Side-chain replacements in a minibinder against a DUF1761 protein

The target is a DUF1761 domain-containing protein from Gammaproteobacteria. Its binding site is mostly helical, a broad surface of aromatic and aliphatic side chains interrupted by an acidic patch.

Target sequence: MLNVSLGKFVWTFVVAYFFCSMLNWGIAEFLLNDWAAPYFEGFVRSGDGASASINIVKMSVGFGIVLFISAWWFSTIQAPTSWVVRAIYVGTMVSVAAFFGTYTFISGWGNVNWWPLMVTAVCDTGSIVPGTLLLGWLQTLGRN

Starting binder, 64 residues: MFPFYKSKKSKKTRLKAFIRYFLTFAVVLLKIVAAYTGDPKIKEAAERLEKLSKKIFKELDKLD

A model of the two together, with the target as the first chain:
């Protein structure tokens, strides 16, 4: 059962999702992309022309699913009792499955280098864990 | 995972756009949440962020 009202879960999730998405974009755009782009050439859509464009909707939905699972898990368990520790625990566990597990699986049949995918998984974890922490903090605010 | 491709725009131009988008939407979102919840702490946070964003936009305009 949710530890907070459904309404509180929804608004805290929406705020956390916005933050998490912007953080992920910032990390990718300003820290990772210049180094990573050559390793993913031919694998990532070129961005040339409408049919080759990056599909932001699919990316946003996928990322939202990952954060939703982290948010739901965080909001339905009571241990660890420290919300900070709980957010880090849940965010990390979800990230290991969603990024490290799936990226390793993809590198097993995809023509893409494993190591850059793992670096990317670390960066994606660096978005989900802070996003889950923000969710937790927001849930300490206001009325239930 | 966010897409990896080289942008034709400079990092300075991209950073300014990112900051403008982030702050503009963050302020709007917090105002909507404050109105929905009626929570004075969220309203205060939205007002503080709006004030800060205006100062930041002034500094960004100096770089244009």
């Amino acid at each position: 059962m949710l530890n907070v009202s459904l309404g509180k879960f929804v608004w805290t999730f929406v705020v956390a999702y916005f933050f998490c998405s912007m953080l992920n974009w910032g990390i990718a755009e300003f820290l990772l992309n210049d180094w990573a782009a050559p390793y993913f050439e031919g694998f990532v859509r070129s961005g040339d022309g409408a049919s080759a464009s990056i599909n932001i909707v699919k990316m946003s939905v996928g990322f939202g699913i990952v954060l939703f699972i982290s948010a739901w898990w965080f909001s339905t368990i009571q241990a660890p009792t420290s919300w900070v520790v709980r957010a880090i625990y849940v965010g990390t566990m979800v990230s290991v499955a969603a990024f490290f597990g799936t990226y390793t699986f993809i590198s097993g049949w995809g023509n893409v280098n494993w190591w850059p995918l793992m670096v990317t998984a670390v960066c994606d974890t660096g978005s989900i864990v802070p996003g889950t922490l923000l969710l937790g903090w927001l849930q300490t605010l206001g009325r239930n | 995972m966010f897409p990896f491709y080289k942008s034709k725009k400079s990092k300075k131009t991209r950073l300014k756009a990112f900051i403008r988008y982030f702050l503009t939407f963050a302020v709007v979102l917090l105002k909507i949440v404050a109105a929905y919840t009626g929570d004075p702490k969220i309203k205060e946070a939205a007002e503080r962020l709006e004030k800060l964003s205006k100062k930041i936009f002034k500094e960004l305009d100096k770089l244009d």

At the outset, the binder's N-terminal loop lies against target residues including Trp25, Phe40 and Met59. Its first helix runs from the target's acidic Glu29 and Asp34, past Phe30, Met22 and Phe18, to Val15 and Trp11. Each design below makes one or more replacements in the running best and is compared with it. All structures and changes in binding come from computation, not from measurement.

1. For binding to the target, Tyr36Asn is predicted to be highly beneficial. In the binder's first helix, Tyr36 only grazes target Gly7, whereas Asn36 rests against target Trp11. Binder Ile32 and Val33 gain contact with target Val15, while binder Phe22 and Ala26 leave target Phe18. The smaller side chain may let this end of the helix settle more closely. This design becomes the running best.

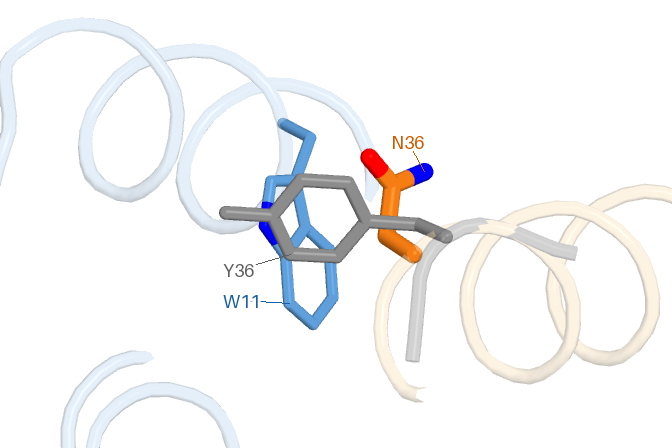
Tyr36Asn beside target Trp11, with the old binder laid onto the new pose, the old side chain gray, the new one orange and the target residue blue. Each close-up shows one of several predicted models, with close polar atoms joined by dashes; the description keeps to bonds found in a majority of the models.

2. Predicted consequence of Arg14Ile: greatly weakened binding. Arg14, in the binder's first helix, lies against target Glu29 and Phe30 and forms salt bridges with Glu29 and Asp34. Isoleucine keeps only the packing against Glu29. The acidic patch appears to need the reach and positive charge of arginine, so Arg14 stays.

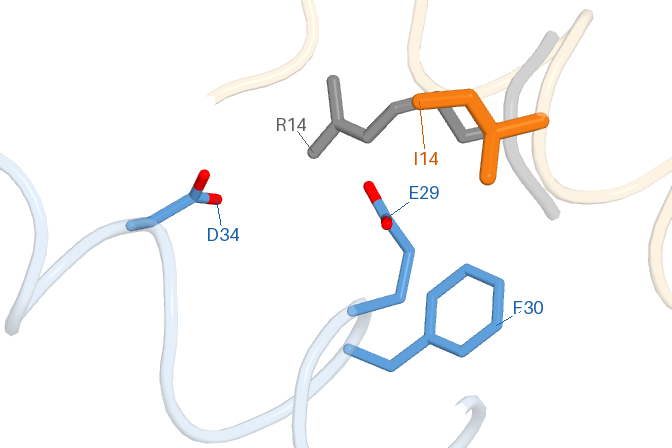
Arg14Ile with target Glu29, Phe30 and Asp34.

3. With Lys11Arg and Phe18Val, both in the first helix, affinity is estimated to be far lower than that of the running best. Binder Arg11 preserves the salt bridge to target Asp34. Binder Val18 still meets target Trp25 and Phe30, but exchanges Met22 and Gly26 for Glu29. Losing the broad aromatic ring is a plausible cause, although neither replacement is tested alone. Both are dropped.

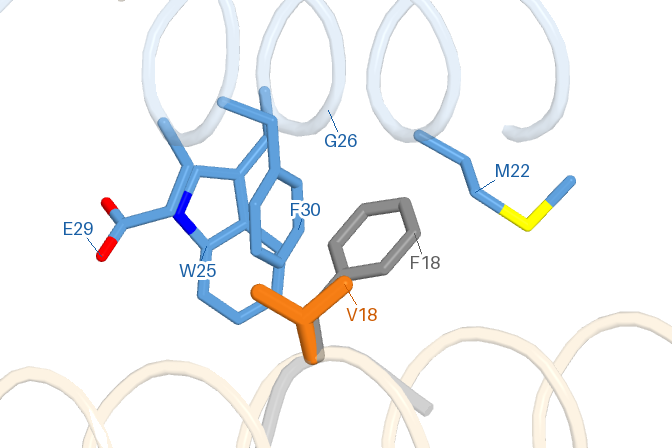
Phe18Val with target Met22, Trp25, Gly26, Glu29 and Phe30.

4. For binding to the target, Lys9Ser together with Phe25His is computed to be beneficial. Binder position 9, in the loop, has no lasting target contact with either side chain. In the helix, position 25 moves from target Phe18 to Met22, and elsewhere binder Tyr5 gains a hydrogen bond to target Glu29. Histidine keeps a flat ring while adding polarity, but its share of the gain is unknown. Both replacements are carried forward.

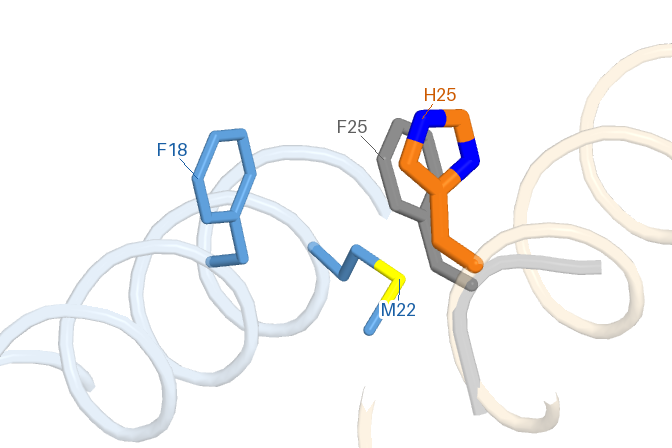
Phe25His with target Phe18 and Met22.

5. Expected consequence of Leu15Ile and Val33Glu: much weaker binding. In the running best, these first-helix residues cover nonpolar surface, Leu15 on target Phe30 and Val33 on target Trp11, Val15 and Leu138. The variant cannot be placed reliably on the target, so its contacts are unknown. Burying a carboxylate at position 33 would probably be costly, though the altered branching at position 15 may also matter. Neither is kept.

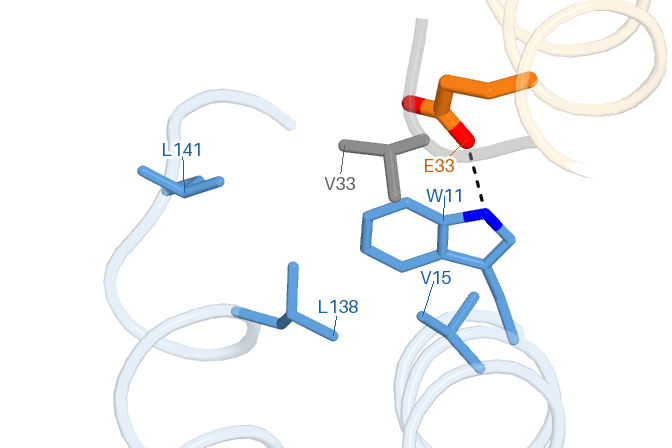
Val33Glu with target Trp11, Val15, Leu138 and Leu141.

6. The Pro3Phe variant's affinity for the target is estimated to be far below that of the running best. In the binder's loop, Pro3 sits against target Ile54 and Met59, while phenylalanine only brushes Val44. Binder Met1 also loses its packing on target Phe40 and Thr120 and its backbone hydrogen bond to Tyr103. This suggests that proline supports the arrangement of this particular loop sequence, and Pro3 stays.

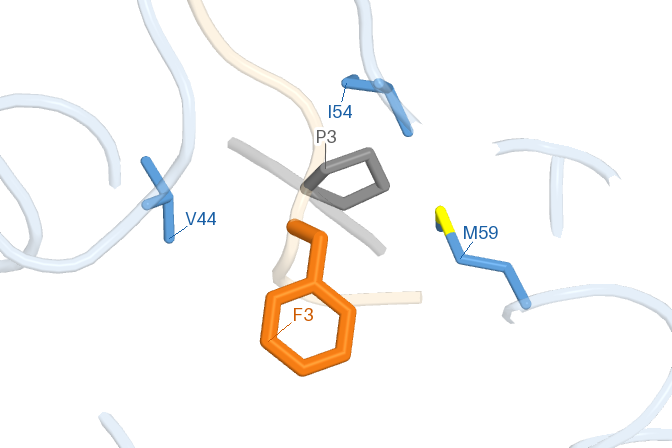
Pro3Phe with target Val44, Ile54 and Met59.

7. For binding to the target, Phe18Glu is predicted to be severely detrimental. The binder's helix gives up a ring that covers target Trp25, Gly26 and Phe30, and instead puts a negative charge near target Glu29. Binder Tyr5 also loses its hydrogen bond to that glutamate. Repulsion probably compounds the loss of packing, a reading consistent with the valine in design 3. The binder keeps Phe18.

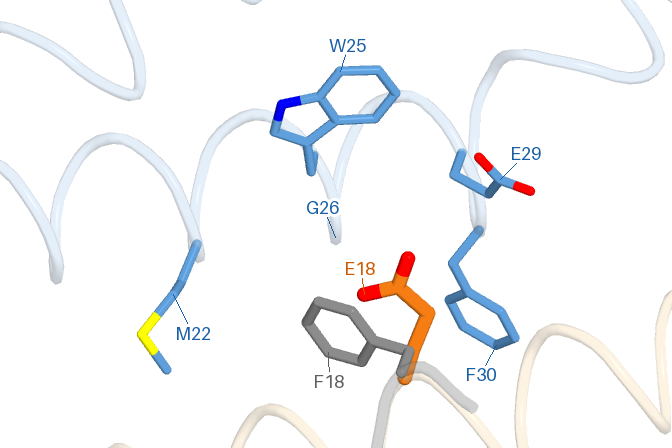
Phe18Glu with target Met22, Trp25, Gly26, Glu29 and Phe30.

8. Modelled consequence of Phe2Ile, Tyr5Leu and Asn36Trp: greatly weakened binding. The pose shifts, and binder loop position 2 leaves target Trp25, Ala28 and Glu29 for Phe40 and Thr120. Binder Leu5 meets target Ile54, but the hydrogen bonds that Tyr5 makes to target Glu29 and Asn33 are gone. In the helix, Trp36 still contacts target Trp11. The loss cannot be assigned to any one replacement, and all three are discarded.

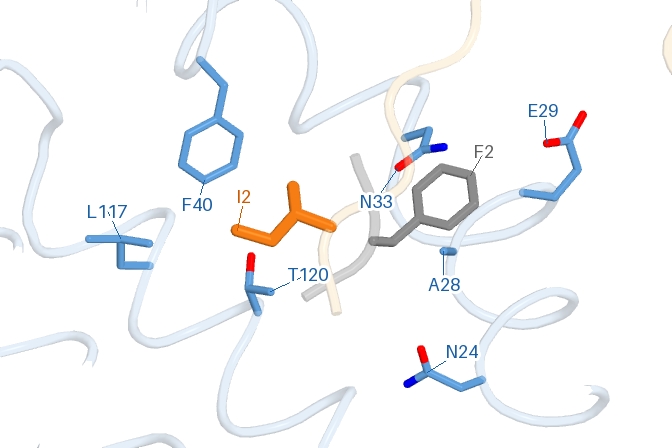
Phe2Ile with target residues including Ala28, Glu29, Phe40 and Thr120.

9. With Met1Pro, Lys6His and Leu29Ser, affinity is estimated to be higher than that of the running best. The pose shifts as binder position 1 moves from target Phe40, Tyr103 and Thr120 to Met59 and Phe63, nonpolar partners suited to a proline ring. Binder His6, like the lysine before it, only skims the target. In the helix, Ser29 keeps target Val15 but releases target Phe18, which binder His25 now reaches, and binder Ile32 gains target Trp11. The three replacements share the credit and enter the running best together.

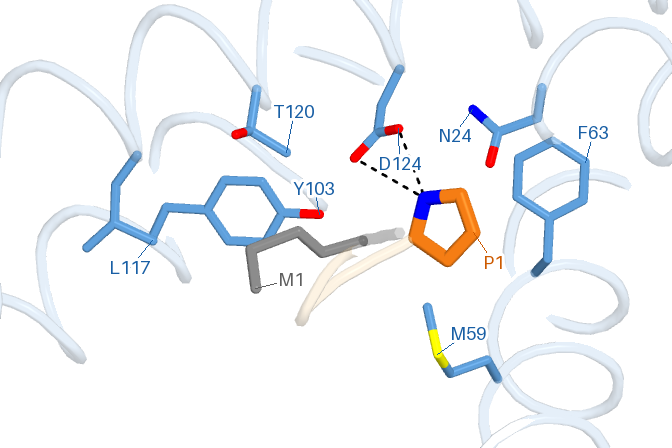
Met1Pro with target residues including Met59, Phe63, Tyr103 and Thr120.

10. For binding to the target, the combination of Phe4Val, Leu15Val and Ser29Thr is computed to be strongly detrimental. Binder loop position 4 trades target Phe40 for Ile54 and Met59. In the helix, Val15 no longer holds target Phe30, while Thr29 keeps its contact with the target's Val15. Valine may be too short to stand in for the binder's Leu15, but this design does not isolate that effect. The running best is unchanged.

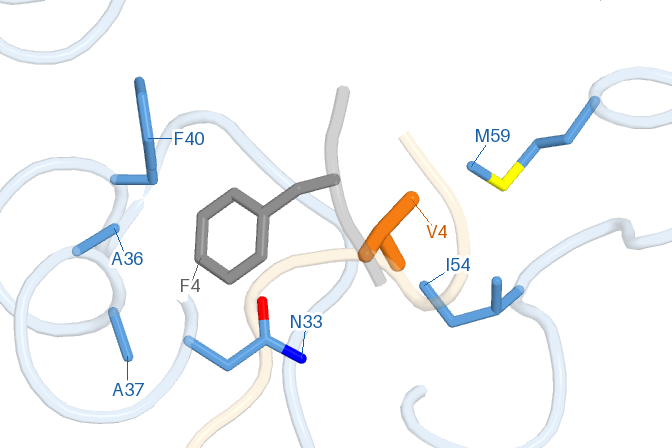
Phe4Val with target residues including Phe40, Ile54 and Met59.

11. Predicted consequence of Pro3Phe and Ser7Ala: preserved binding. Binder Pro3 now only grazes target Met59. Phe3 lies against target Ala28, Leu32, Tyr103, Thr120 and Asp124 and makes a backbone hydrogen bond to Asn33, yet these contacts bring no clear gain. Loop position 7 has no stable partner before or after. The contrast with design 6 suggests that proline matters less in the rearranged loop. Neither replacement is adopted.

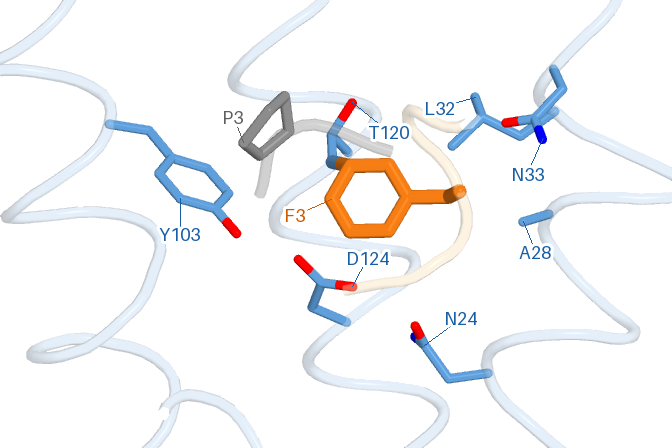
Pro3Phe with target residues including Ala28, Leu32, Asn33 and Tyr103, the old binder laid onto the new pose.

12. The Phe2Tyr variant's affinity for the target is estimated to be close to that of the running best. In the binder's loop, Phe2 has only a glancing contact with target Asp124, whereas tyrosine settles against target Trp25 and Ala28. The contacts do not explain why this added packing gives no advantage. Phe2 remains.

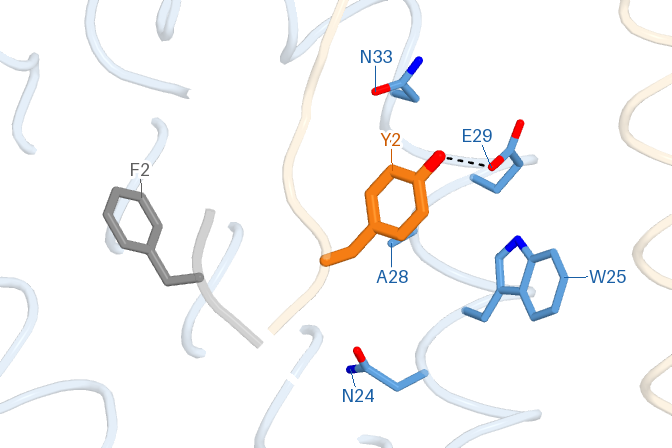
Phe2Tyr with target residues including Trp25 and Ala28, the old binder overlaid on the new pose.

13. For binding to the target, Pro3Ala is expected to be neutral. Alanine exchanges a marginal contact with target Met59 for packing on Leu32, and neighbouring binder Phe4 gains target Tyr103, Leu117 and Thr120. At the far end of the helix, binder Thr37 loses target Gly142. The loop seems able to adopt several similarly favorable arrangements. The running best stands.

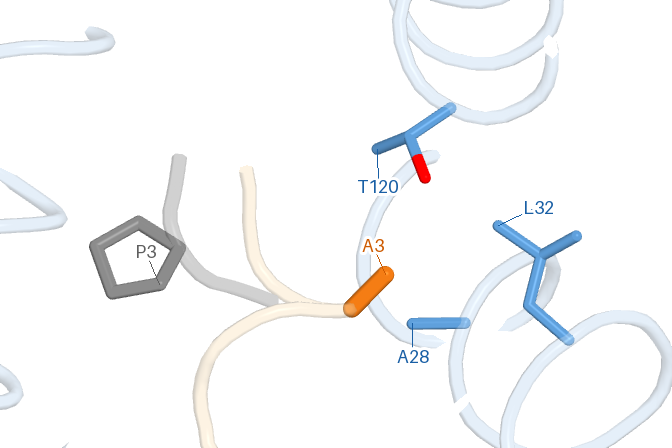
Pro3Ala with target Ala28, Leu32 and Thr120, the old binder overlaid on the new pose.

14. Computed consequence of Pro3Phe and Val28Ala: essentially unchanged binding. Here binder Phe3 rests on target Trp25, a different partner from those in design 11, which suggests that the ring has no single preferred pocket. In the helix, Val28 only brushes target Phe18, so little is presumably lost when alanine falls short of it. Neither replacement is carried forward.

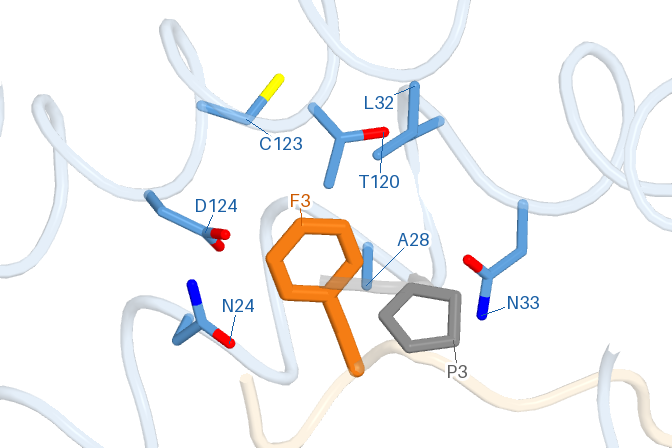
Pro3Phe with target residues including Asn24, Ala28, Leu32 and Thr120, the old binder overlaid on the new pose.

15. With Phe2Trp, Val28Trp and Asn36Ile, affinity is estimated to be far lower than that of the running best. Beforehand, binder Phe2 and Val28 make only light contact with the target, and Asn36 lies against target Trp11. No dependable pose emerges for the variant, so contacts cannot explain the result. Crowding by two bulky indole rings and loss of the asparagine are both possible causes. All three replacements are dropped.

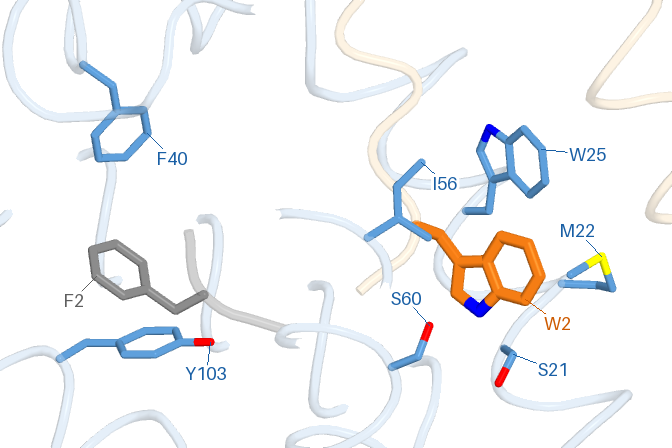
Phe2Trp with target residues including Met22, Trp25, Phe40 and Tyr103, the variant laid onto the earlier design's pose.

16. For binding to the target, Asn36Ser is predicted to be detrimental. Both side chains meet target Trp11 from the binder's first helix, so a change of partner does not account for the loss. Considering design 1 as well, asparagine may offer a better size and shape here than either the shorter serine or the much larger tyrosine. Asn36 stays.

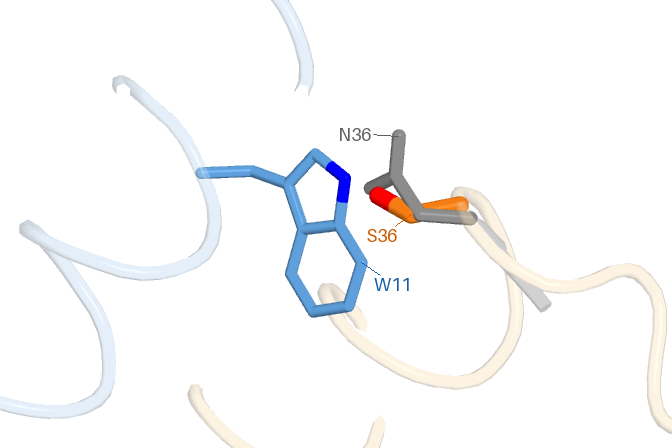
Asn36Ser beside target Trp11.

17. Modelled consequence of Phe2Gly: preserved binding. A faint contact with target Asp124 gives way to similarly faint ones with Asn24, Ala28 and Met59, and binder Thr37 loses target Gly142. Since both glycine and tyrosine are tolerated, the side chain at binder position 2 probably contributes little in this version of the loop. The replacement is not adopted.

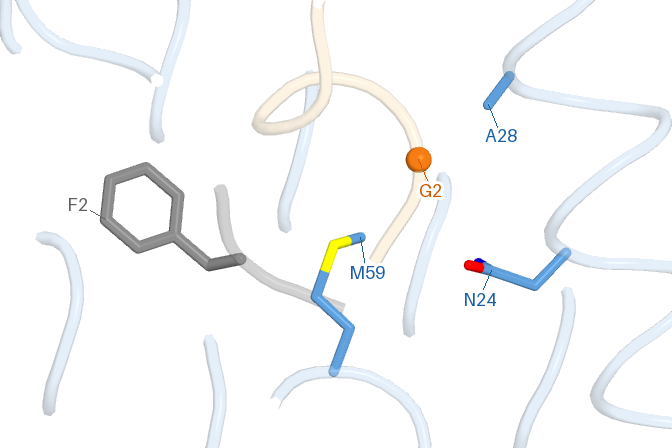
Phe2Gly with target Asn24, Ala28 and Met59, the old binder overlaid on the new pose.

18. The Phe4Leu variant's affinity for the target is estimated to be about the same as that of the running best. In the binder's loop, Phe4 rests against target Phe40, while leucine finds no consistent partner. That aromatic pairing therefore looks dispensable, but removing it offers no gain, and Phe4 remains.

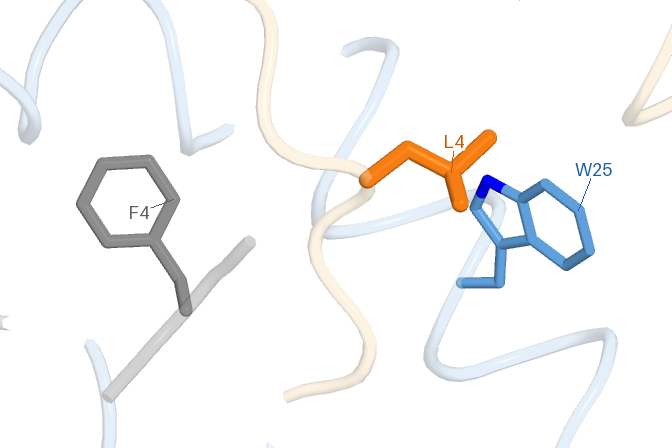
Phe4Leu with target Trp25, the old binder overlaid on the new pose.

The best design overall is design 9, which carries Met1Pro, Lys6His, Lys9Ser, Phe25His, Leu29Ser and Tyr36Asn. It is predicted to bind far better than the starting binder, and its interface is modelled with confidence.

Final sequence: PFPFYHSKSSKKTRLKAFIRYFLTHAVVSLKIVAANTGDPKIKEAAERLEKLSKKIFKELDKLD

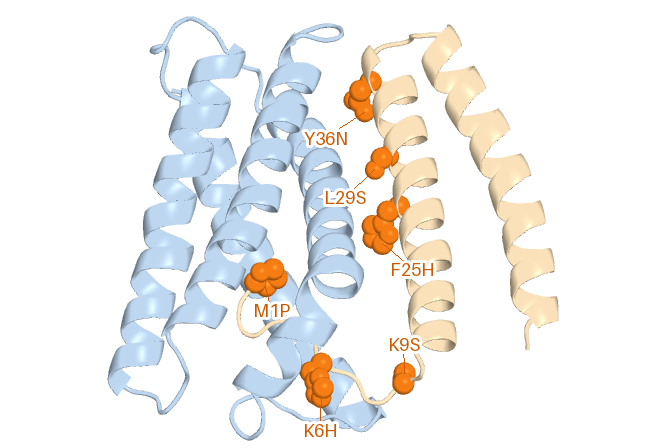
The whole final complex, with the target pale blue, the binder pale orange and the side chains that differ from the start as orange spheres.

For this target, the predictions favor an interface carried by the binder's first helix. At one end, they favor long, positive side chains, with binder Arg14 pairing with target Glu29 and binder Lys11 with target Asp34. Beside these belong substantial hydrophobic groups: binder Leu15 on target Phe30, and binder Phe18 across target Trp25, Gly26 and Phe30. Farther along, binder Phe22 and His25 cover target Met22, Ile32 and Val33 supply nonpolar surface for target Trp11 and Val15, and position 36 does better with asparagine than with tyrosine or serine. Single replacements support Arg14, Phe18 and Asn36 directly, while the other preferences rest on modelled contacts or combined replacements.

The predictions argue against a short, uncharged residue at binder position 14 or an acid at 18. Less certainly, they also disfavor an acid at 33 and beta-branched residues at 15 or 18. The binder's N-terminal loop, where Pro1 meets target Met59 and Phe63, tolerates varied side chains at positions 2 to 4 in the best design. That tolerance appears to depend on the surrounding sequence, and extra contacts at those positions do not by themselves improve predicted binding.